The target was an EthD domain-containing protein from bacteria.

Target sequence: MIKLVVVYGHPKNTEDFEKYYMETHLHLARKISCERLETCKFIGTPDGKKATNYRMAELYFGTLEDLQTAMASEEGQAAVQDIPNFATGGVEVSIAEIS

Starting binder sequence: NLFLAQLYFVANSEETSEKSKKKILKEFMKTLEKFLKEGKISFKGFSYEETVKTIEEAIKIFEDMGLDVKKLKKAFEEWKKSQ

Backbone model:
């Protein structure tokens, strides 16, 4: 199994990020053909400090080709092009193999 | 540039057959062509010039993989005229 891992840095305004993310971006992301979509907000570290990053999304695929095909689709490209509309703290995207 | 990174990732993948690379990149090309025709192309945070350069580089990647870029180039020229 393969994951697309999308990690967002802390935005300039968390209220603006949450509104756009929940009301607009997630609807685009849910259209992407994948096995599972998980989203989370980092709430801290064990020593009580602020987490390095703000949010993460994980999209699960059966194979690397499934991931690549989904990202090439209209749904994949629409979601990717939407990221700059809210990701004011930046974004890092990684591809991971589940083992 | 996340869009170009995706194209390079596919093109350079050692785990993806050459046939599959060409098929997937063709799908990227068809999607880009459609978005250009529909006026849906947006790289927020990019100037017009940065957007043009991104699409030009994408066309080169598609050409280098042996894809027929004629329709994409036509859509790109029409999109530029509408800006």
């Amino acid at each position: 199994m393969i994951k697309l891992v999308v990690v967002y840095g802390h935005p300039k305004n968390t209220e603006d990020f949450e509104k756009y993310y929940m009301e607009t971006h997630l609807h685009l992301a849910r259209k992407i053909s994948c096995e599972r979509l998980e989203t989370c907000k980092f709430i801290g570290t064990p020593d009580g400090k602020k987490a390095t990053n703000y949010r993460m999304a994980e999209l699960y695929f059966g194979t690397l080709e499934d991931l690549q095909t989904a990202m090439a689709s209209e749904e994949g490209q629409a979601a990717v092009q939407d990221i700059p509309n809210f990701a004011t703290g930046g974004v890092e995207v990684s591809i991971a193999e589940i083992s | 540039n996340l869009f170009l990174a995706q194209l390079y990732f596919v093109a350079n993948s050692e785990e993806t057959s050459e046939k599959s690379k060409k098929k997937i990149l063709k799908e990227f090309m068809k999607t880009l062509e459609k978005f250009l025709k529909e006026g849906k192309i947006s790289f927020k945070g990019f100037s017009y010039e940065e957007t043009v350069k991104t699409i030009e580089e994408a066309i080169k990647i598609f050409e280098d993989m042996g894809l027929d870029v004629k329709k994409l180039k036509k859509a790109f020229e029409e999109w530029k005229k509408s800006q």

Nothing was measured at the bench: all structures and effects on binding were computed predictions.

The first mutant carried Thr16Arg, in a binder loop where the threonine hydrogen-bonded to the target's Gln68. Computed binding went down, and the starting binder remained the parent sequence. Arginine kept that bond and reached the target's Glu65 without forming a salt bridge, while the binder's Glu27 lost contact with the target's Ala72. The long side chain may have fitted this loop less well than compact threonine.

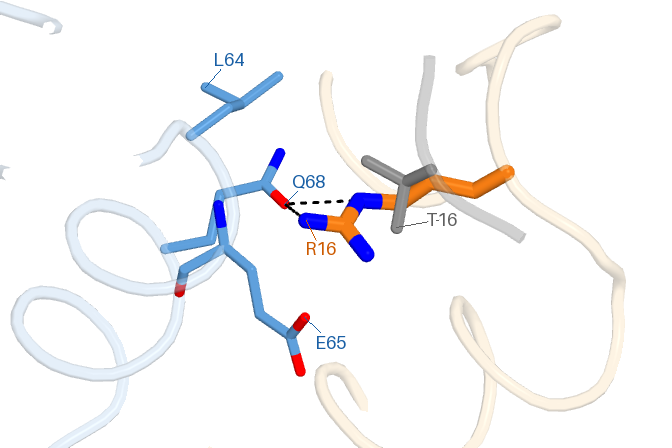
Thr16Arg beside the target's Leu64, Glu65 and Gln68, with the old side chain in gray, the new one in orange and target residues in blue. Each close-up shows one of several predicted models, with close polar atoms joined by dashes; the discussion ignores those that don't recur across predictions.

Ser20Thr+Phe28Leu changed the binder's second helix, where Ser20 grazed the target's Glu65 and Phe28 lay against its Met71, Ala72 and Gln77. Predicted binding stayed about the same, and neither edit was kept. Threonine rested against Glu65, and leucine held Ala72 and Gln77 but not Met71. New contacts may have compensated for the missing ring: the binder's Gln6 touched Met71 and hydrogen-bonded to its backbone, and the binder's Lys23 formed a salt bridge with Glu65.

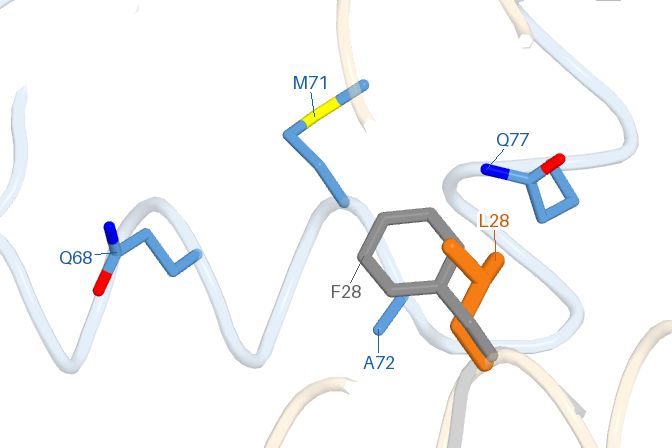
Phe28Leu with the target's Gln68, Met71, Ala72 and Gln77.

Glu27Gln altered a second-helix residue that leaned on the target's Ala72. The edit was predicted to improve binding and entered the parent sequence. Glutamine made the same contact, so the contacts did not explain the gain. Possibly a neutral amide was easier than a charged carboxylate to shield from water beside the alanine.

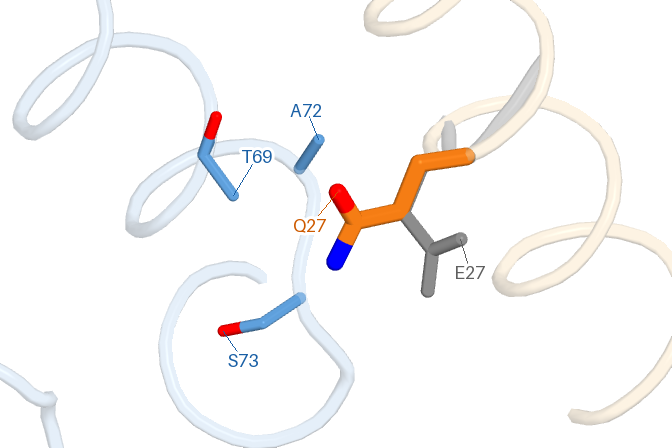
Glu27Gln near the target's Thr69, Ala72 and Ser73.

Next came Ser20Ala+Phe43Lys. In the current parent sequence, Ser20 hydrogen-bonded to the target's Glu65, while the binder's loop residue Phe43 had no lasting target contact. Computed binding went up, and both edits were carried forward. Alanine only brushed Glu65 and lysine found no steady partner, but the binder's Lys40 gained a hydrogen bond from its backbone to the target's Gln81, and the binder's Ser42 settled against that glutamine. A better-seated loop was a plausible cause, although neither edit was tested alone.

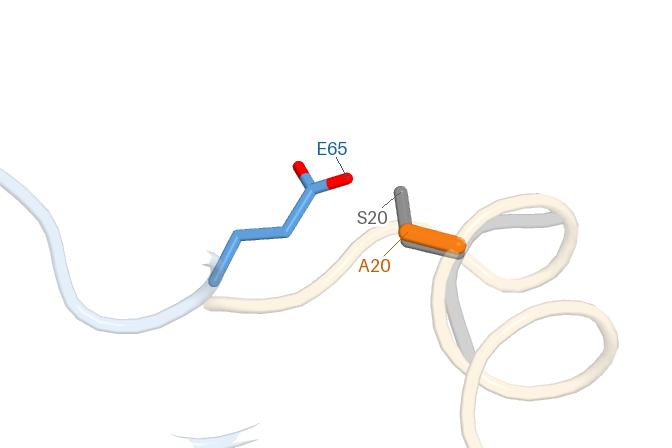
Ser20Ala next to the target's Glu65.

Ala11Leu enlarged a residue of the binder's first helix that made no regular contact with the target. Computed binding was essentially unchanged, and the parent sequence stood. Leucine did not engage the target either. Elsewhere, the binder's Ser13 gained a hydrogen bond to the target's Gln68, perhaps offset by the binder's Leu2 and Phe28 parting from the target's Val93 and Gln77, respectively.

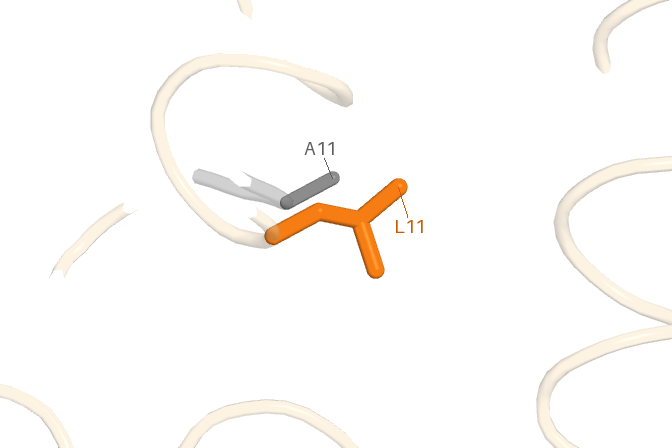
Ala11Leu, with no target residue close enough to be drawn.

In Phe3Tyr+Leu25Ile+Val52Leu, the edits fell in the binder's first, second and third helices. Phe3 rested on the target's Gln77, whereas the other two had no stable target contacts. The combination was predicted to improve binding and became the parent sequence. Tyrosine stayed on Gln77, and the two aliphatic residues remained off the interface. The binder's Phe9, Ser13 and Glu15 picked up the target's Met71, Gln68 and Leu64, respectively, the serine through a hydrogen bond. This suggested a closer fit of the first helix and the following loop, which could not be credited to any one edit.

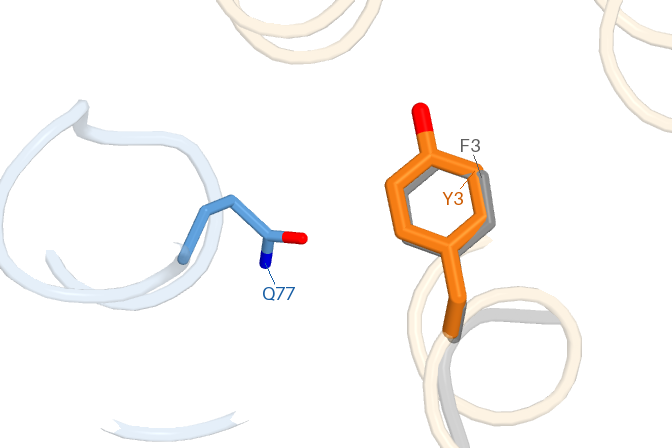
Phe3Tyr with the target's Gln77.

Ala20Ser+Ile25Leu+Thr31Asn lay entirely in the binder's second helix. Ala20 skimmed the target's Glu65, Ile25 had no target partner, and Thr31 hydrogen-bonded to the backbone of the target's Ala72 while touching its Glu74 and Gln77. Computed binding went down sharply, and the mutant was discarded. Serine regained its bond to Glu65. Asparagine kept the backbone bond but lost threonine's packing; the binder's Lys34 and Phe35 also stopped packing against Glu74, and Phe35 left the target's Ala78. Threonine's branched shape may have helped seat this helix, although the two reversions could also have contributed.

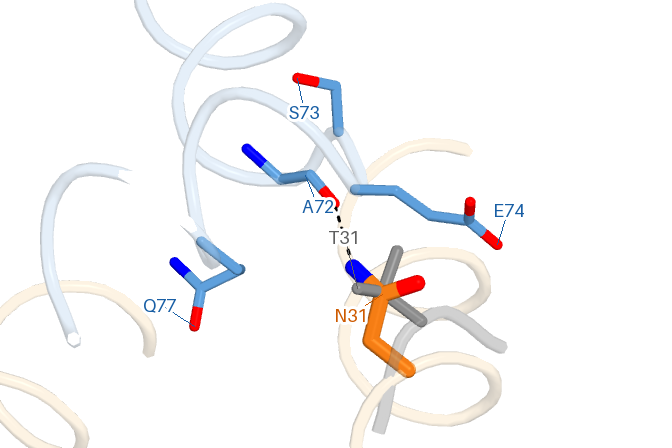
Thr31Asn among the target's Ala72, Ser73, Glu74 and Gln77.

Ala5Lys placed a charge at a first-helix position with no consistent target contact. Predicted binding hardly moved, so alanine was retained. Lysine also lacked a target partner, which probably explained why the charge mattered little.

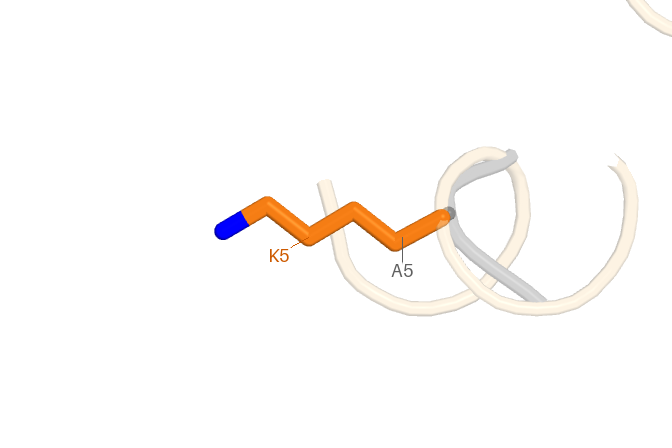
Ala5Lys, with no target residue within drawing range.

Phe9Tyr+Ile24His+Lys44His replaced three of the binder's interface residues. In the first helix, Phe9 sat against the target's Leu64, Gln68, Met71 and Ile95; in the second, Ile24 met the same Gln68; and in a loop, Lys44 lay along the target's Pro84 and Asn85. The mutant was predicted to impair binding severely and was dropped. Tyrosine hydrogen-bonded to Gln68 but lost Leu64. His24 added the target's Thr69, and His44 kept only Asn85, with the binder's Phe46 taking up Pro84. Putting polar groups where hydrophobic side chains had packed may have cost more than the new contacts returned, but each edit's share was unknown.

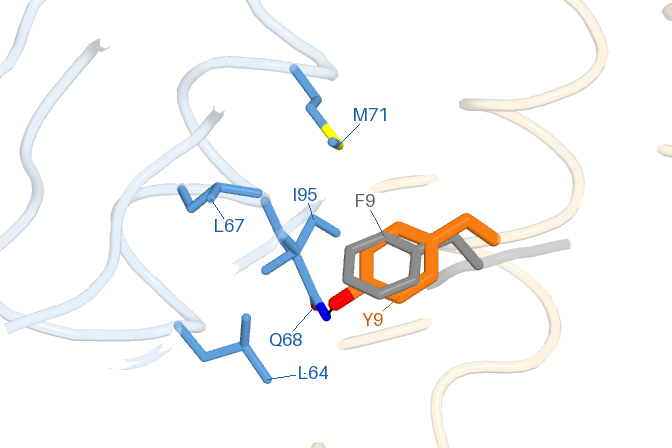
Phe9Tyr with the target's Leu64, Leu67, Gln68, Met71 and Ile95.

Phe28Ser+Phe35Asp+Ile41Met involved two rings on the binder's second helix and a nearby loop residue. Phe28 covered the target's Met71, Ala72 and Gln77, Phe35 spanned its Glu74, Gln77, Ala78 and Gln81, and Ile41 just reached Gln81. Computed binding went down steeply, leaving the parent sequence in place. The binder could not be positioned reliably on the target, so its new contacts were unknown. Small polar residues probably removed much of the helix's hydrophobic face, and aspartate may also have been repelled by Glu74.

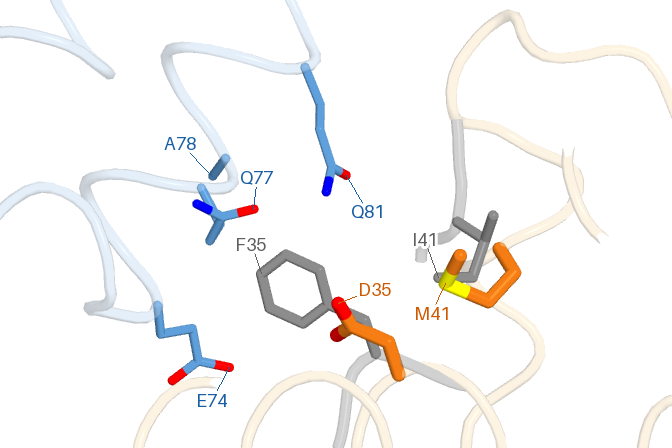
Phe35Asp and Ile41Met with the target's Glu74, Gln77, Ala78 and Gln81.

Phe46Glu swapped a ring for an acid at a binder loop position without a steady hold on the target. Computed binding remained level, and the edit was not adopted. Glutamate stayed off the interface too. The binder's Ser42 lost its hydrogen bond to the backbone of the target's Gln81, suggesting that this bond was dispensable.

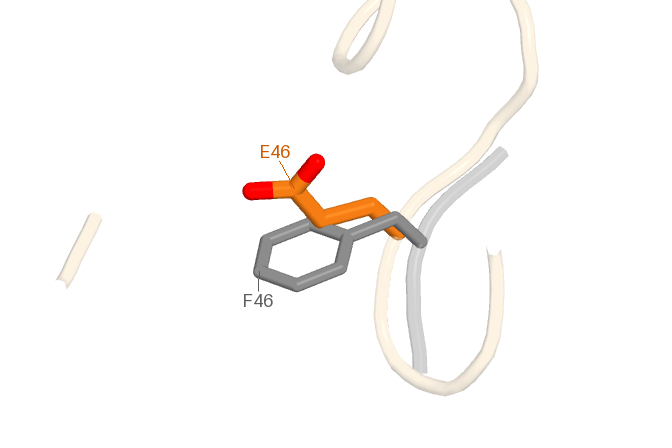
Phe46Glu, with no target residue near enough to show.

In the second-helix mutant Ala20Val+Lys34Ala, the original alanine scarcely reached the target's Glu65, while the lysine lay against its Glu74 and formed a salt bridge with it. Little change in binding was predicted, and the parent sequence was retained. Valine made fuller contact with Glu65, but Ala34 only grazed Glu74, which now had the binder's like-charged Glu38 nearby. The binder's Phe9 and Ser13 also lost the target's Gln68, and its Glu15 lost the target's Leu64. Either the salt bridge was worth little, as is common on protein surfaces, or valine made up for the losses.

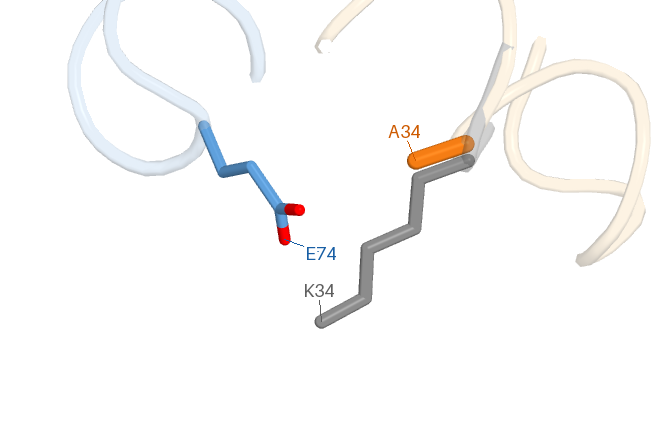
Lys34Ala opposite the target's Glu74.

Lys34Leu+Lys40Arg changed the same salt-bridging lysine, together with the binder loop residue whose backbone bonded to the target's Gln81. Computed binding again held about steady, and neither edit was carried forward. Leucine rested on the target's Glu74, while arginine kept the backbone bond and took over the salt bridge. The binder's Thr31 and Lys44 let go of the target's Glu74 and Asn85, respectively. Apparently the positive charge could come from either position.

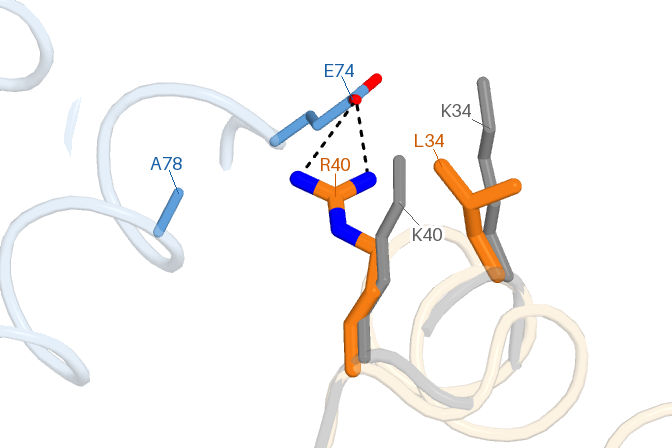
Lys34Leu and Lys40Arg with the target's Glu74 and Ala78.

Val10Gln changed a first-helix residue that sat against the target's Gln68. This single edit was predicted to impair binding greatly and was rejected. The new glutamine still touched Gln68, but the binder's neighboring Phe9 lost both that residue and the target's Met71. A longer, polar side chain probably disturbed the close packing that valine allowed.

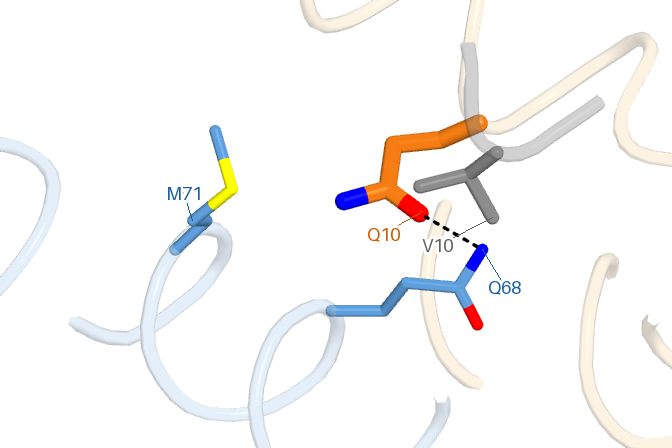
Val10Gln beside the target's Gln68 and Met71.

Val10Phe+Phe28Ala+Ile59Val in effect moved a ring from the binder's second helix to its first. Val10 had touched the target's Gln68 and Phe28 its Met71, Ala72 and Gln77, while Ile59, in the binder's third helix, lay off the interface. Computed binding went down by a wide margin, and none of the edits was kept. Phe10 reached Gln68, Met71 and Ala72, but Ala28 hardly met Ala72. The binder's Phe9 lost Met71, and its Phe35 and Ser42 lost contacts with the target's Gln81. A ring arriving from the other helix seemed a poor substitute, though the three effects were not separated.

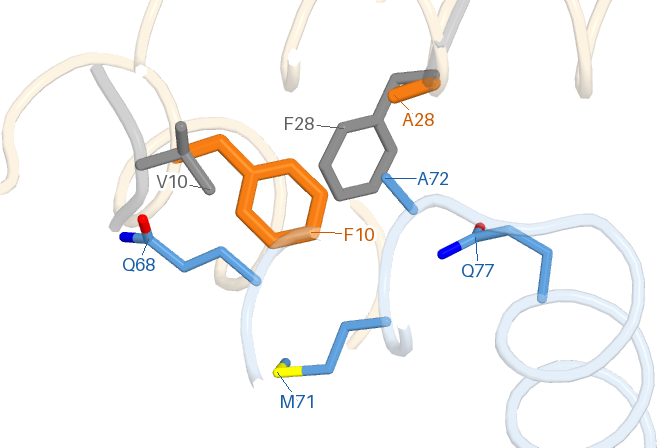
Val10Phe and Phe28Ala with the target's Gln68, Met71, Ala72 and Gln77.

Phe28Met put a flexible hydrophobic chain in place of the binder's ring over the target's Met71, Ala72 and Gln77. It was predicted to impair binding, so phenylalanine stayed. Methionine held only Ala72. The binder's Phe9 lost Met71 and its Ser13 lost the bond to the target's Gln68, although its Gln6 bonded to Met71's backbone and its Phe46 reached the target's Pro84. Hydrophobicity alone appeared insufficient. Branched leucine had kept Gln77 and been tolerated, albeit alongside another edit in an earlier parent sequence.

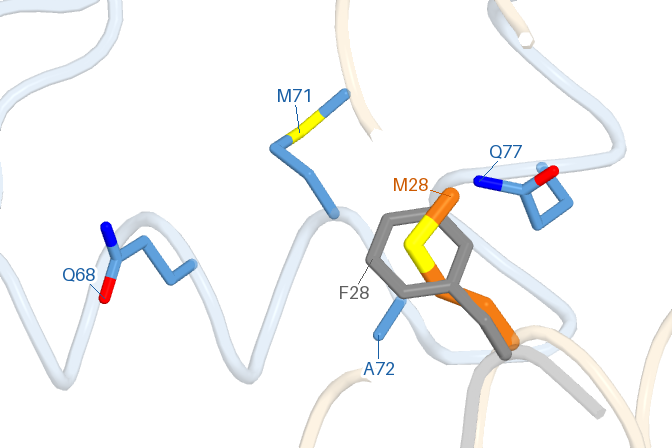
Phe28Met with the target's Gln68, Met71, Ala72 and Gln77.

The best design overall was Phe3Tyr+Ser20Ala+Leu25Ile+Glu27Gln+Phe43Lys+Val52Leu. Its computed binding was far better than that of the starting binder, and its interface was predicted with confidence.

Final binder sequence: NLYLAQLYFVANSEETSEKAKKKIIKQFMKTLEKFLKEGKISKKGFSYEETLKTIEEAIKIFEDMGLDVKKLKKAFEEWKKSQ

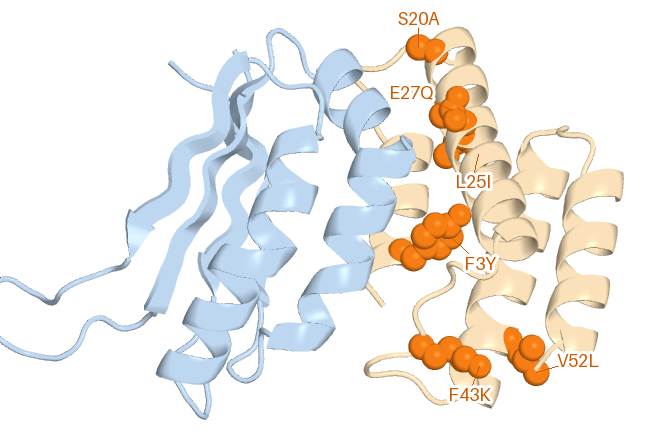
The whole final complex, with the target in pale blue, the binder in pale orange and side chains that differ from the start as orange spheres.

The predictions favored a binder that laid hydrophobic side chains along the target's largely helical stretch from Leu64 to Gln81. The binder's Phe9 covered the end with the target's Leu64, Met71 and Ile95, its Phe28 covered the middle around the target's Ala72, and its Phe35 lay between the target's Glu74 and Gln81. Single edits supported compact, nonpolar valine at binder position 10, phenylalanine over methionine at 28, threonine over arginine at 16, and neutral glutamine over glutamate at 27. The case for the binder's Phe9, Phe35 and Thr31, which combined packing with a bond to the target's backbone, rested on combined edits.

Around this core, the favored design offered hydrogen bonds to the target's Gln68 from the binder's Ser13 and Thr16, to the target's Gln77 from the binder's Gln6, and to the target's Gln81 from the binder's loop backbone at 40 and 42. Binder positions 5, 11, 34 and 46 accepted the substitutions tried, with no predicted gain. The predictions argued against shrinking the core rings to small residues or making the packed positions more polar, and an extra hydrogen bond did not rescue mutants in which that packing had loosened.